The target was a WSC domain-containing protein from the fungal family Nectriaceae, and the sequence used may represent just one of its domains.

Target sequence: MKISFVPLAFVAALAGFGEARNCTPKLDHCGHFLLDIGKYYSTISDELTRATKATCFKKSQINDALFSCGPNGTIKFKKYCKNGCQVGAMGKHDYCWT

The binder was a nanobody, numbered here sequentially along its chain rather than by an antibody scheme.

Starting nanobody: QVQLVESGGGLVQAGGSLRLSCAASGRTLSSYVVGWFRQAPGKERESVAAINADKGNTHYADSVKGRFTISRDNSKNTVYLQMNSLKPEDTAVYYCAATSISSRRRGDGYDYWGQGTQVTVSS

Predicted starting complex, target first:
Amino acid sequence: MKISFVPLAFVAALAGFGEARNCTPKLDHCGHFLLDIGKYYSTISDELTRATKATCFKKSQINDALFSCGPNGTIKFKKYCKNGCQVGAMGKHDYCWT
Amino acid sequence: QVQLVESGGGLVQAGGSLRLSCAASGRTLSSYVVGWFRQAPGKERESVAAINADKGNTHYADSVKGRFTISRDNSKNTVYLQMNSLKPEDTAVYYCAATSISSRRRGDGYDYWGQGTQVTVSS
């Protein structure tokens, strides 16, 4: 049950704050964007390990990986962006530079 | 402060070409991502193309791939949009915008925007 009357001005409206913002389902997201919006480090690390079989990742591998977002903040690795990953417009996919 | 001025818009027949220019003053564009956006009447503004002005990497919307080319000339502090094979659907006001290459927070929150240039493609 969501708390519906917590006022934002009292800082008691931290319901979204305590849950961290999930990624948007059906959109692609850069790793660095996921880290900015929520507590995605372990989720990214686990998914990269599953997808690539590696156990250690450089900051650039994490930041510049592209993920598809699923329900409830889940993610699936798509690819590394060798030329960097760019955050797209609001409501649009993030993408790799060509 | 970065000021951006678009030019090169106009009226052109379908199948024709135009080249838009985005000239910058105040700061060099070489440390910026520069994007072209367009807005047709009654529609939301959409991204058309973007360039990392430092490295020259590009990105295009699917609707313009193969027809539009973004490029830069850092010595002239200018970004170009070459628009070939124009269609009536390309009719819009075109804006250039710039944001720091290091910006990671906003996908459509470019820091600096031009005032726009009208492109009209007649059938």

The site consisted mostly of loops near the target's C-terminus. Binder residues V33 in CDR1 and A50, N57 and H59 in CDR2 packed around target W97, while binder T58 hydrogen-bonded to target T98. From CDR3, R104 reached target H32, and D108 lay against target A89 and M90.

All structures and binding outcomes here were computed, and none was measured experimentally. A script chose the mutations, and each mutant was compared with its parent, the best design up to that point.

The first mutant, I101A, shortened a CDR3 residue that had no steady hold on the target. Despite the mutation, the predicted interaction was undisturbed. The alanine made no steady contact either, suggesting that binding did not depend on this side chain. Nearby, binder R106 picked up target F33 and binder D108 let go of target M90.

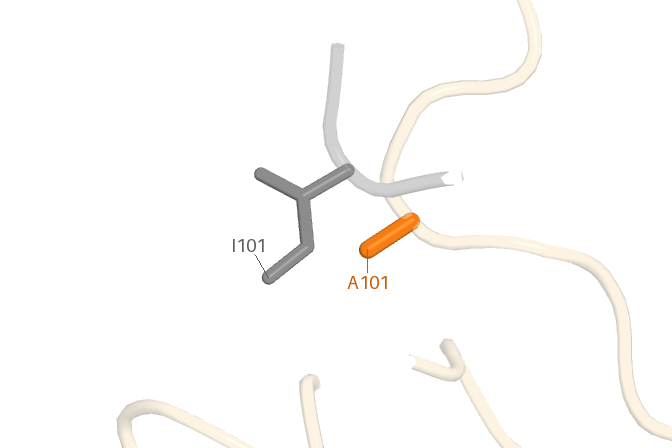
I101A, with no target residue near enough to draw; close-ups show the old side chain in gray, the new one in orange and target residues in blue. These views use one predicted model apiece and draw its polar contacts as dashes; the text goes by what most predictions agree on, which may be fewer bonds.

N57R+G107S replaced an asparagine that packed on target W97 and a glycine that grazed target V87, G88 and A89. Given this pair, the binder was expected to bind worse. No reliable pose emerged. A long, charged arginine may have suited the tryptophan poorly, or serine may have restricted the loop, but their effects could not be separated.

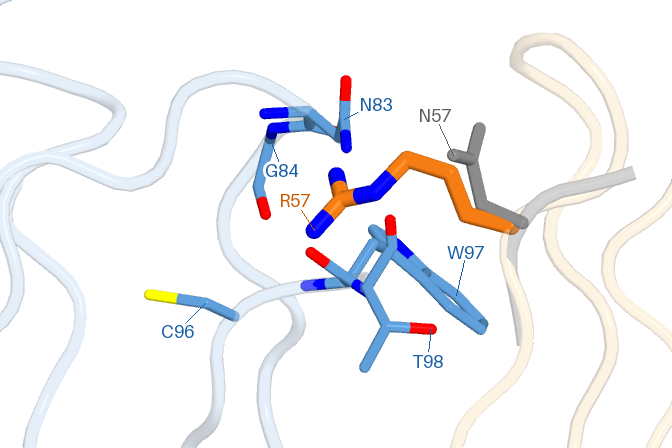
N57R overlaid on the parent's pose, with target N83, G84, C96, W97 and T98.

N57D swapped the same amide beside target W97 for an acid of similar size. What it did to predicted binding was leave it about as it was. The aspartate packed on target N83 as well as W97, while binder D108 lost target M90. The position apparently tolerated a negative charge without profiting from it.

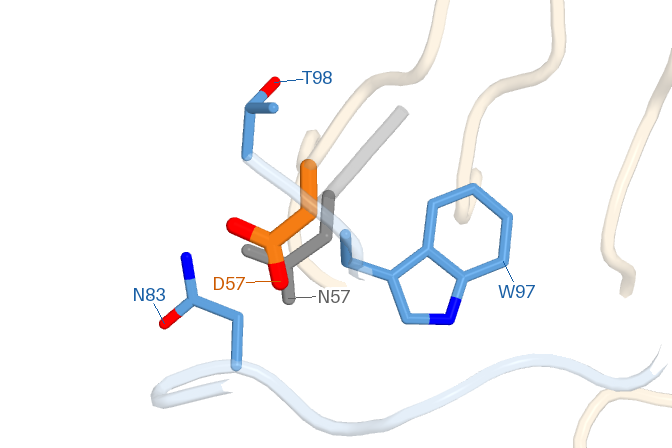
N57D with target N83, W97 and T98.

V33Y+D108H changed the valine against target W97 and the aspartate against target A89 and M90. These substitutions reduced predicted affinity, and the complex could not be placed with confidence. Tyrosine may have crowded the tryptophan, although the histidine could also have been responsible.

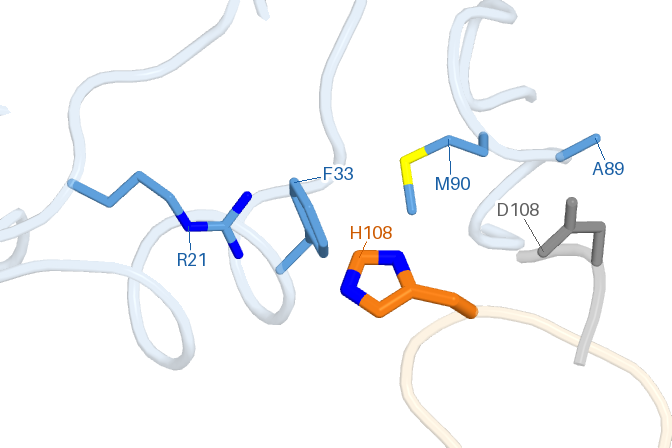
D108H overlaid on the parent's pose, with target R21, F33, A89 and M90.

N57R+R106K altered the asparagine on target W97 and an arginine that only brushed target V87. When both were applied, modelled contact with the target weakened, and the pose was uncertain. Its appearance in both this mutant and N57R+G107S cast suspicion on R57, though it was never tested alone.

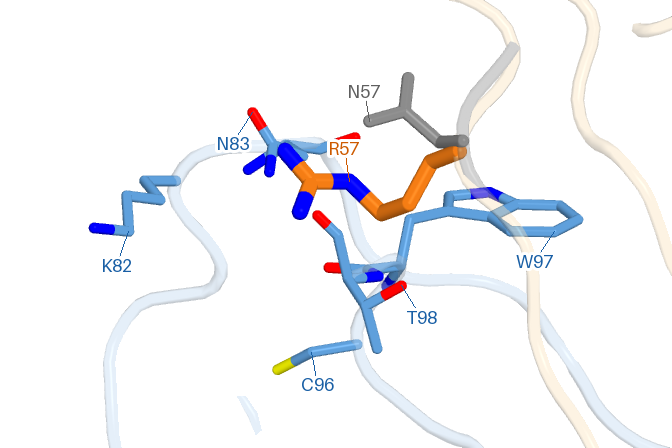
N57R overlaid on the parent's pose, with target K82, N83, C96, W97 and T98.

S100T added a methyl group to a CDR3 serine with no consistent target contact. The computed interaction was essentially undisturbed. Threonine also stayed clear of the target, while binder R106 gained target F33 and binder D108 lost A89 and M90. Those CDR3 contacts seemed easily exchanged.

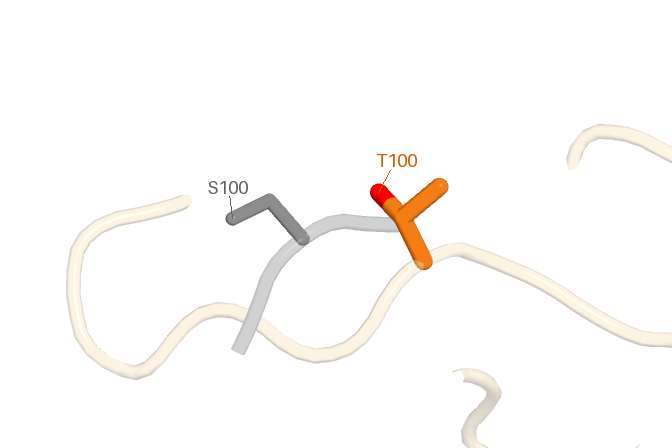
S100T, with no target residue close enough to draw.

G107Q put a side chain on the glycine that skimmed target V87, G88 and A89. With it, the binder was expected to bind no differently. The glutamine found no steady partner, and binder D108 slipped off target A89, again suggesting that this loop was only loosely engaged.

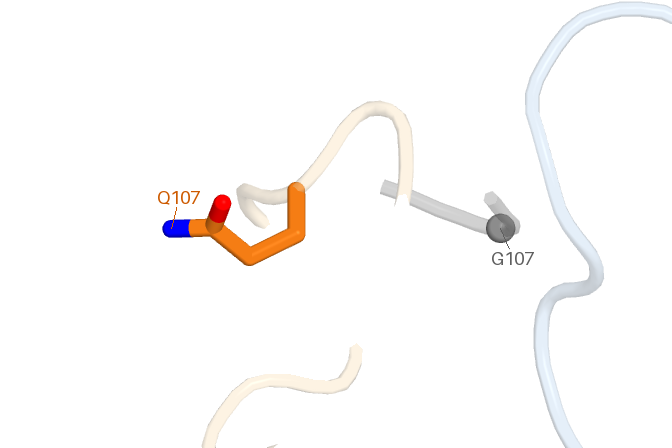
G107Q, with the parent overlaid on the mutant's pose and no target residue within drawing range.

N57Y placed an aromatic ring where the asparagine had packed on target W97. What it did to predicted binding was strengthen it, and this mutant became the parent. The tyrosine packed on target N83 and W97, although binder T58 lost a hydrogen bond to T98 and binder D108 lost M90. Aspartate had also reached N83 without benefit, so the likely advantage was the ring's broad surface beside the tryptophan.

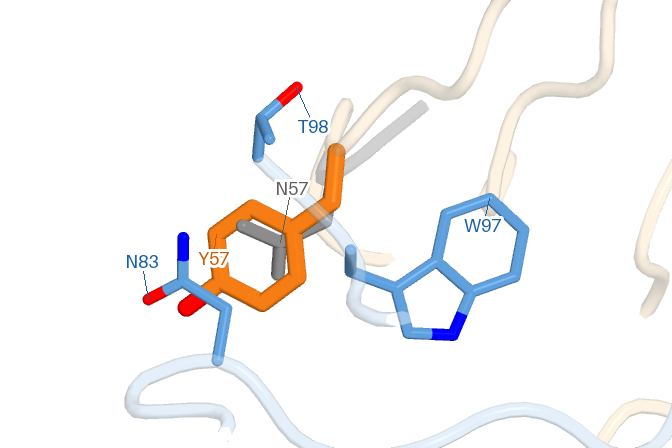
N57Y with target N83, W97 and T98.

H59I+D108V replaced a histidine resting on target Y95 and W97 and an aspartate that now only grazed A89 and M90. The substitutions lowered predicted affinity. Both new residues kept the same partners, so the contacts did not explain the loss. A flat ring may have fitted the two aromatics better than a branched chain, but the valine's share was unknown.

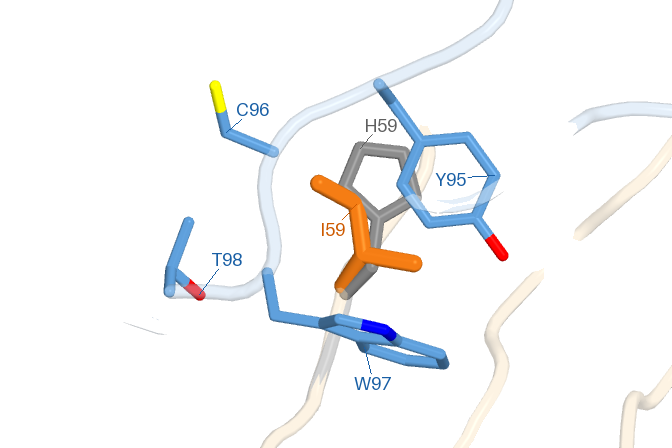
H59I with target Y95, C96, W97 and T98, the parent overlaid on the mutant's pose.

R105F exchanged a CDR3 arginine lacking steady target contact for an aromatic residue. When it was applied, modelled binding persisted largely unchanged. The phenylalanine only brushed target D36, probably burying little surface. A salt bridge appeared between binder E44 and target K92, with no net benefit.

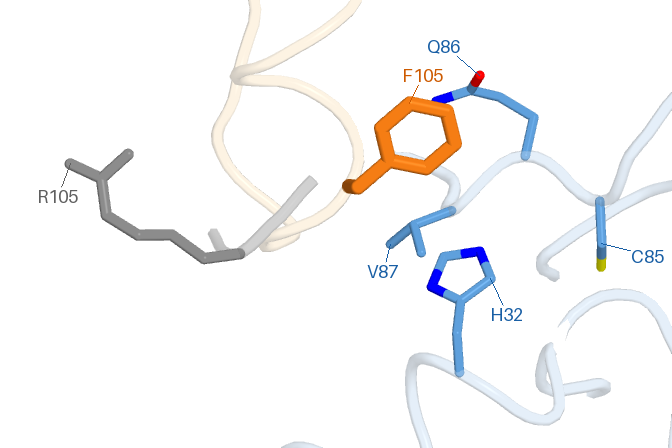
R105F with target H32, C85, Q86 and V87, the parent overlaid on the mutant's pose.

V33W+H59V changed the valine on target W97 and the histidine on target Y95 and W97. Due to this pair, the predicted interaction was severely undermined, and no dependable pose remained. Adding bulk at one position while removing a ring at the other plausibly spoiled the fit around W97, though neither mutation could be singled out.

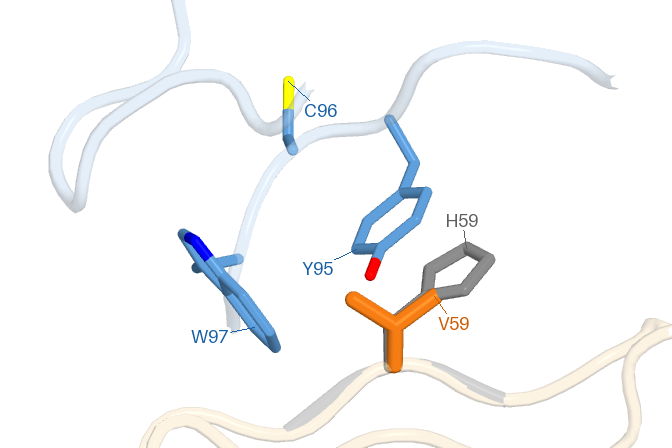
H59V overlaid on the parent's pose, with target Y95, C96 and W97.

T58Y replaced a threonine that held target T98 through backbone hydrogen bonds. Given this mutation, the binder was expected to bind better, and it became the new parent, carrying N57Y+T58Y. The tyrosine kept the backbone-to-backbone bond and also packed on T98, while binder R106 settled against target V87. Main-chain pairing can survive a change of side chain, so the ring probably added surface to an existing anchor.

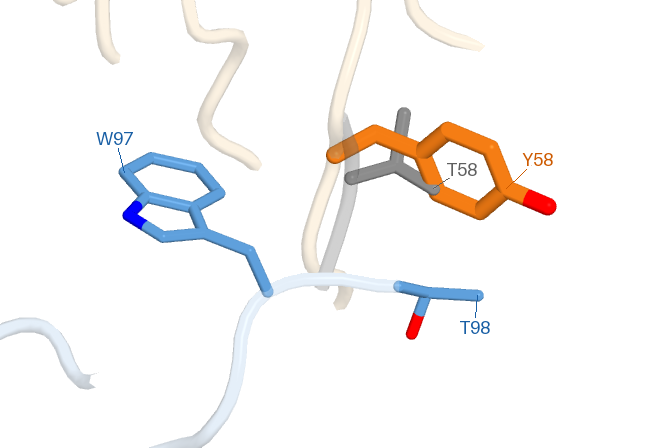
T58Y with target W97 and T98.

I51S put a small polar residue in place of a CDR2 isoleucine that made only glancing contact with target W97. What it did to computed binding was weaken it. The serine touched W97 just as lightly, and binder Y57 even gained a hydrogen bond to target N83, so the contacts offered no explanation. This isoleucine usually packs into a nanobody's core, and losing it may have loosened CDR2.

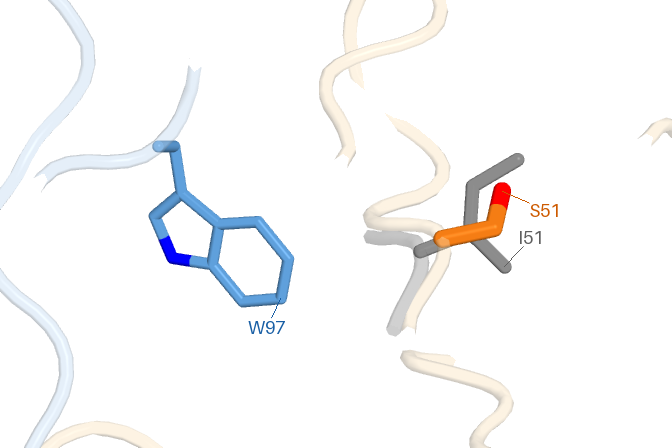
I51S with target W97.

N52K+S100P changed an asparagine at the edge of target W97 and the serine that lacked steady target contact. The substitutions enhanced predicted affinity, and both joined the tyrosines in the new parent. The lysine packed on W97, while the proline stayed off the target. Binder R106 left target F33 and hydrogen-bonded to the backbone of G88. Lysine's long hydrocarbon stem may have covered more of the tryptophan, and proline may have stiffened CDR3, but neither was tested alone.

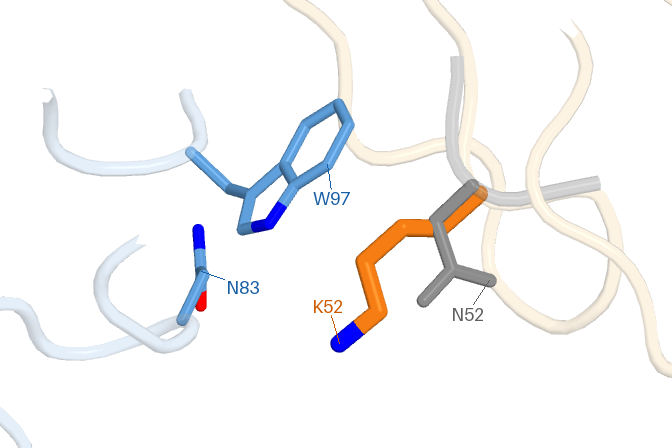
N52K with target N83 and W97.

R105F was tried again on this parent, where the arginine lightly touched target Q86. When it was applied, modelled binding stayed about the same. The phenylalanine packed on Q86 and made a backbone hydrogen bond with it, but binder R106 lost its bond to target G88. The gain and loss may have cancelled.

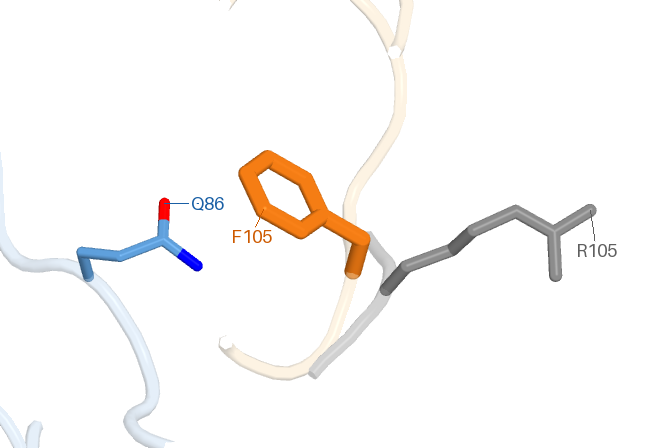
R105F with target Q86.

A50W put the largest side chain in place of an alanine packed on target W97. Due to this mutation, the predicted interaction was badly undermined, and the binder had no convincing pose. The small alanine probably left room for the target's tryptophan, and the new ring competed for that space.

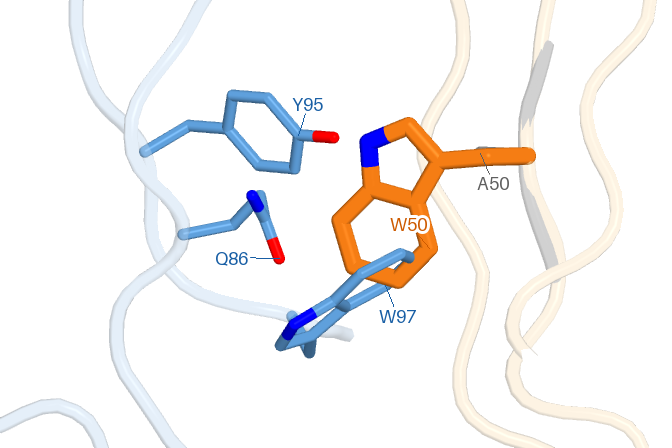
A50W overlaid on the parent's pose, with target Q86, Y95 and W97.

Y57V+Y58T removed the tyrosines that packed on target N83 and W97 and on T98, respectively. Given these mutations, the binder was expected to bind far worse. Valine still touched N83 and W97 and also reached T98, and threonine kept the backbone pairing, while binder R106 lost its bond to target G88. Since each tyrosine had helped when introduced alone, the likely cause was that smaller side chains covered the same partners less fully.

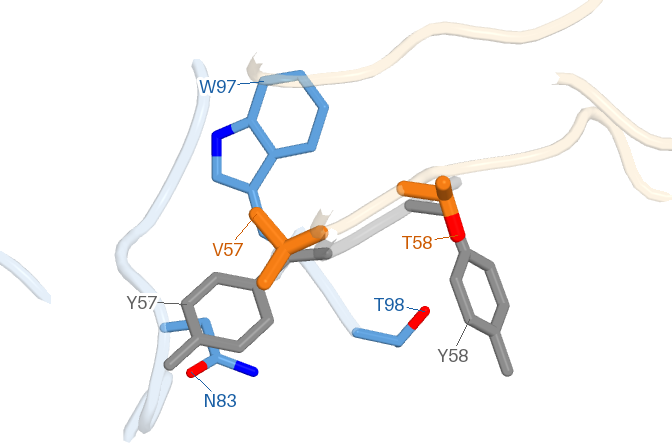
Y57V+Y58T with target N83, W97 and T98.

The best design overall was therefore N52K+N57Y+T58Y+S100P. It was predicted to bind far better than the starting nanobody, with moderate confidence in its modelled interface.

Final nanobody: QVQLVESGGGLVQAGGSLRLSCAASGRTLSSYVVGWFRQAPGKERESVAAIKADKGYYHYADSVKGRFTISRDNSKNTVYLQMNSLKPEDTAVYYCAATPISSRRRGDGYDYWGQGTQVTVSS

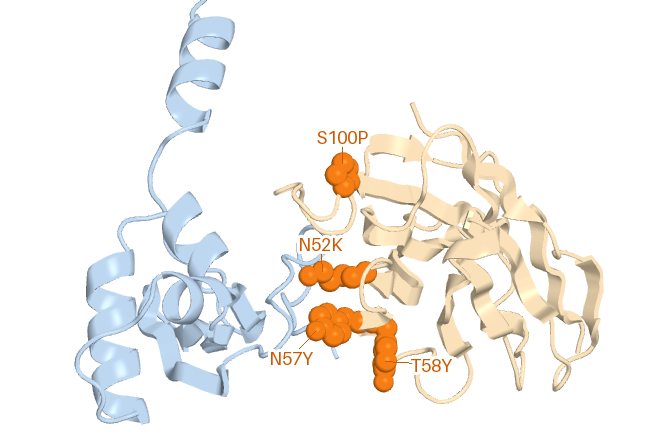
The final complex, with the target in pale blue, the binder in pale orange and the side chains that differ from the start as orange spheres.

The predictions favored a binder built around target W97, surrounded by binder V33, A50, K52, Y57 and H59. They favored tyrosine at 57 to cover target N83 and W97, and tyrosine at 58 to pack on T98 while preserving the backbone pairing. A small residue at 50 and isoleucine at 51 were worth keeping, and lysine at 52 with proline at 100 was favored as a pair. CDR3 supplied a second patch, with R106 packing on target V87 and M90 and bonding to G88, G107 pairing with the backbone of V87 and G88, and D108 resting on A89. Mutations at 101 and 105 made little difference.

The clearest things to avoid were bulk at 50, serine at 51 and shrinking both tyrosines. On evidence from paired mutations only, the predictions also discouraged arginine at 57, large aromatics at 33, branched aliphatic residues at 59 and replacing D108.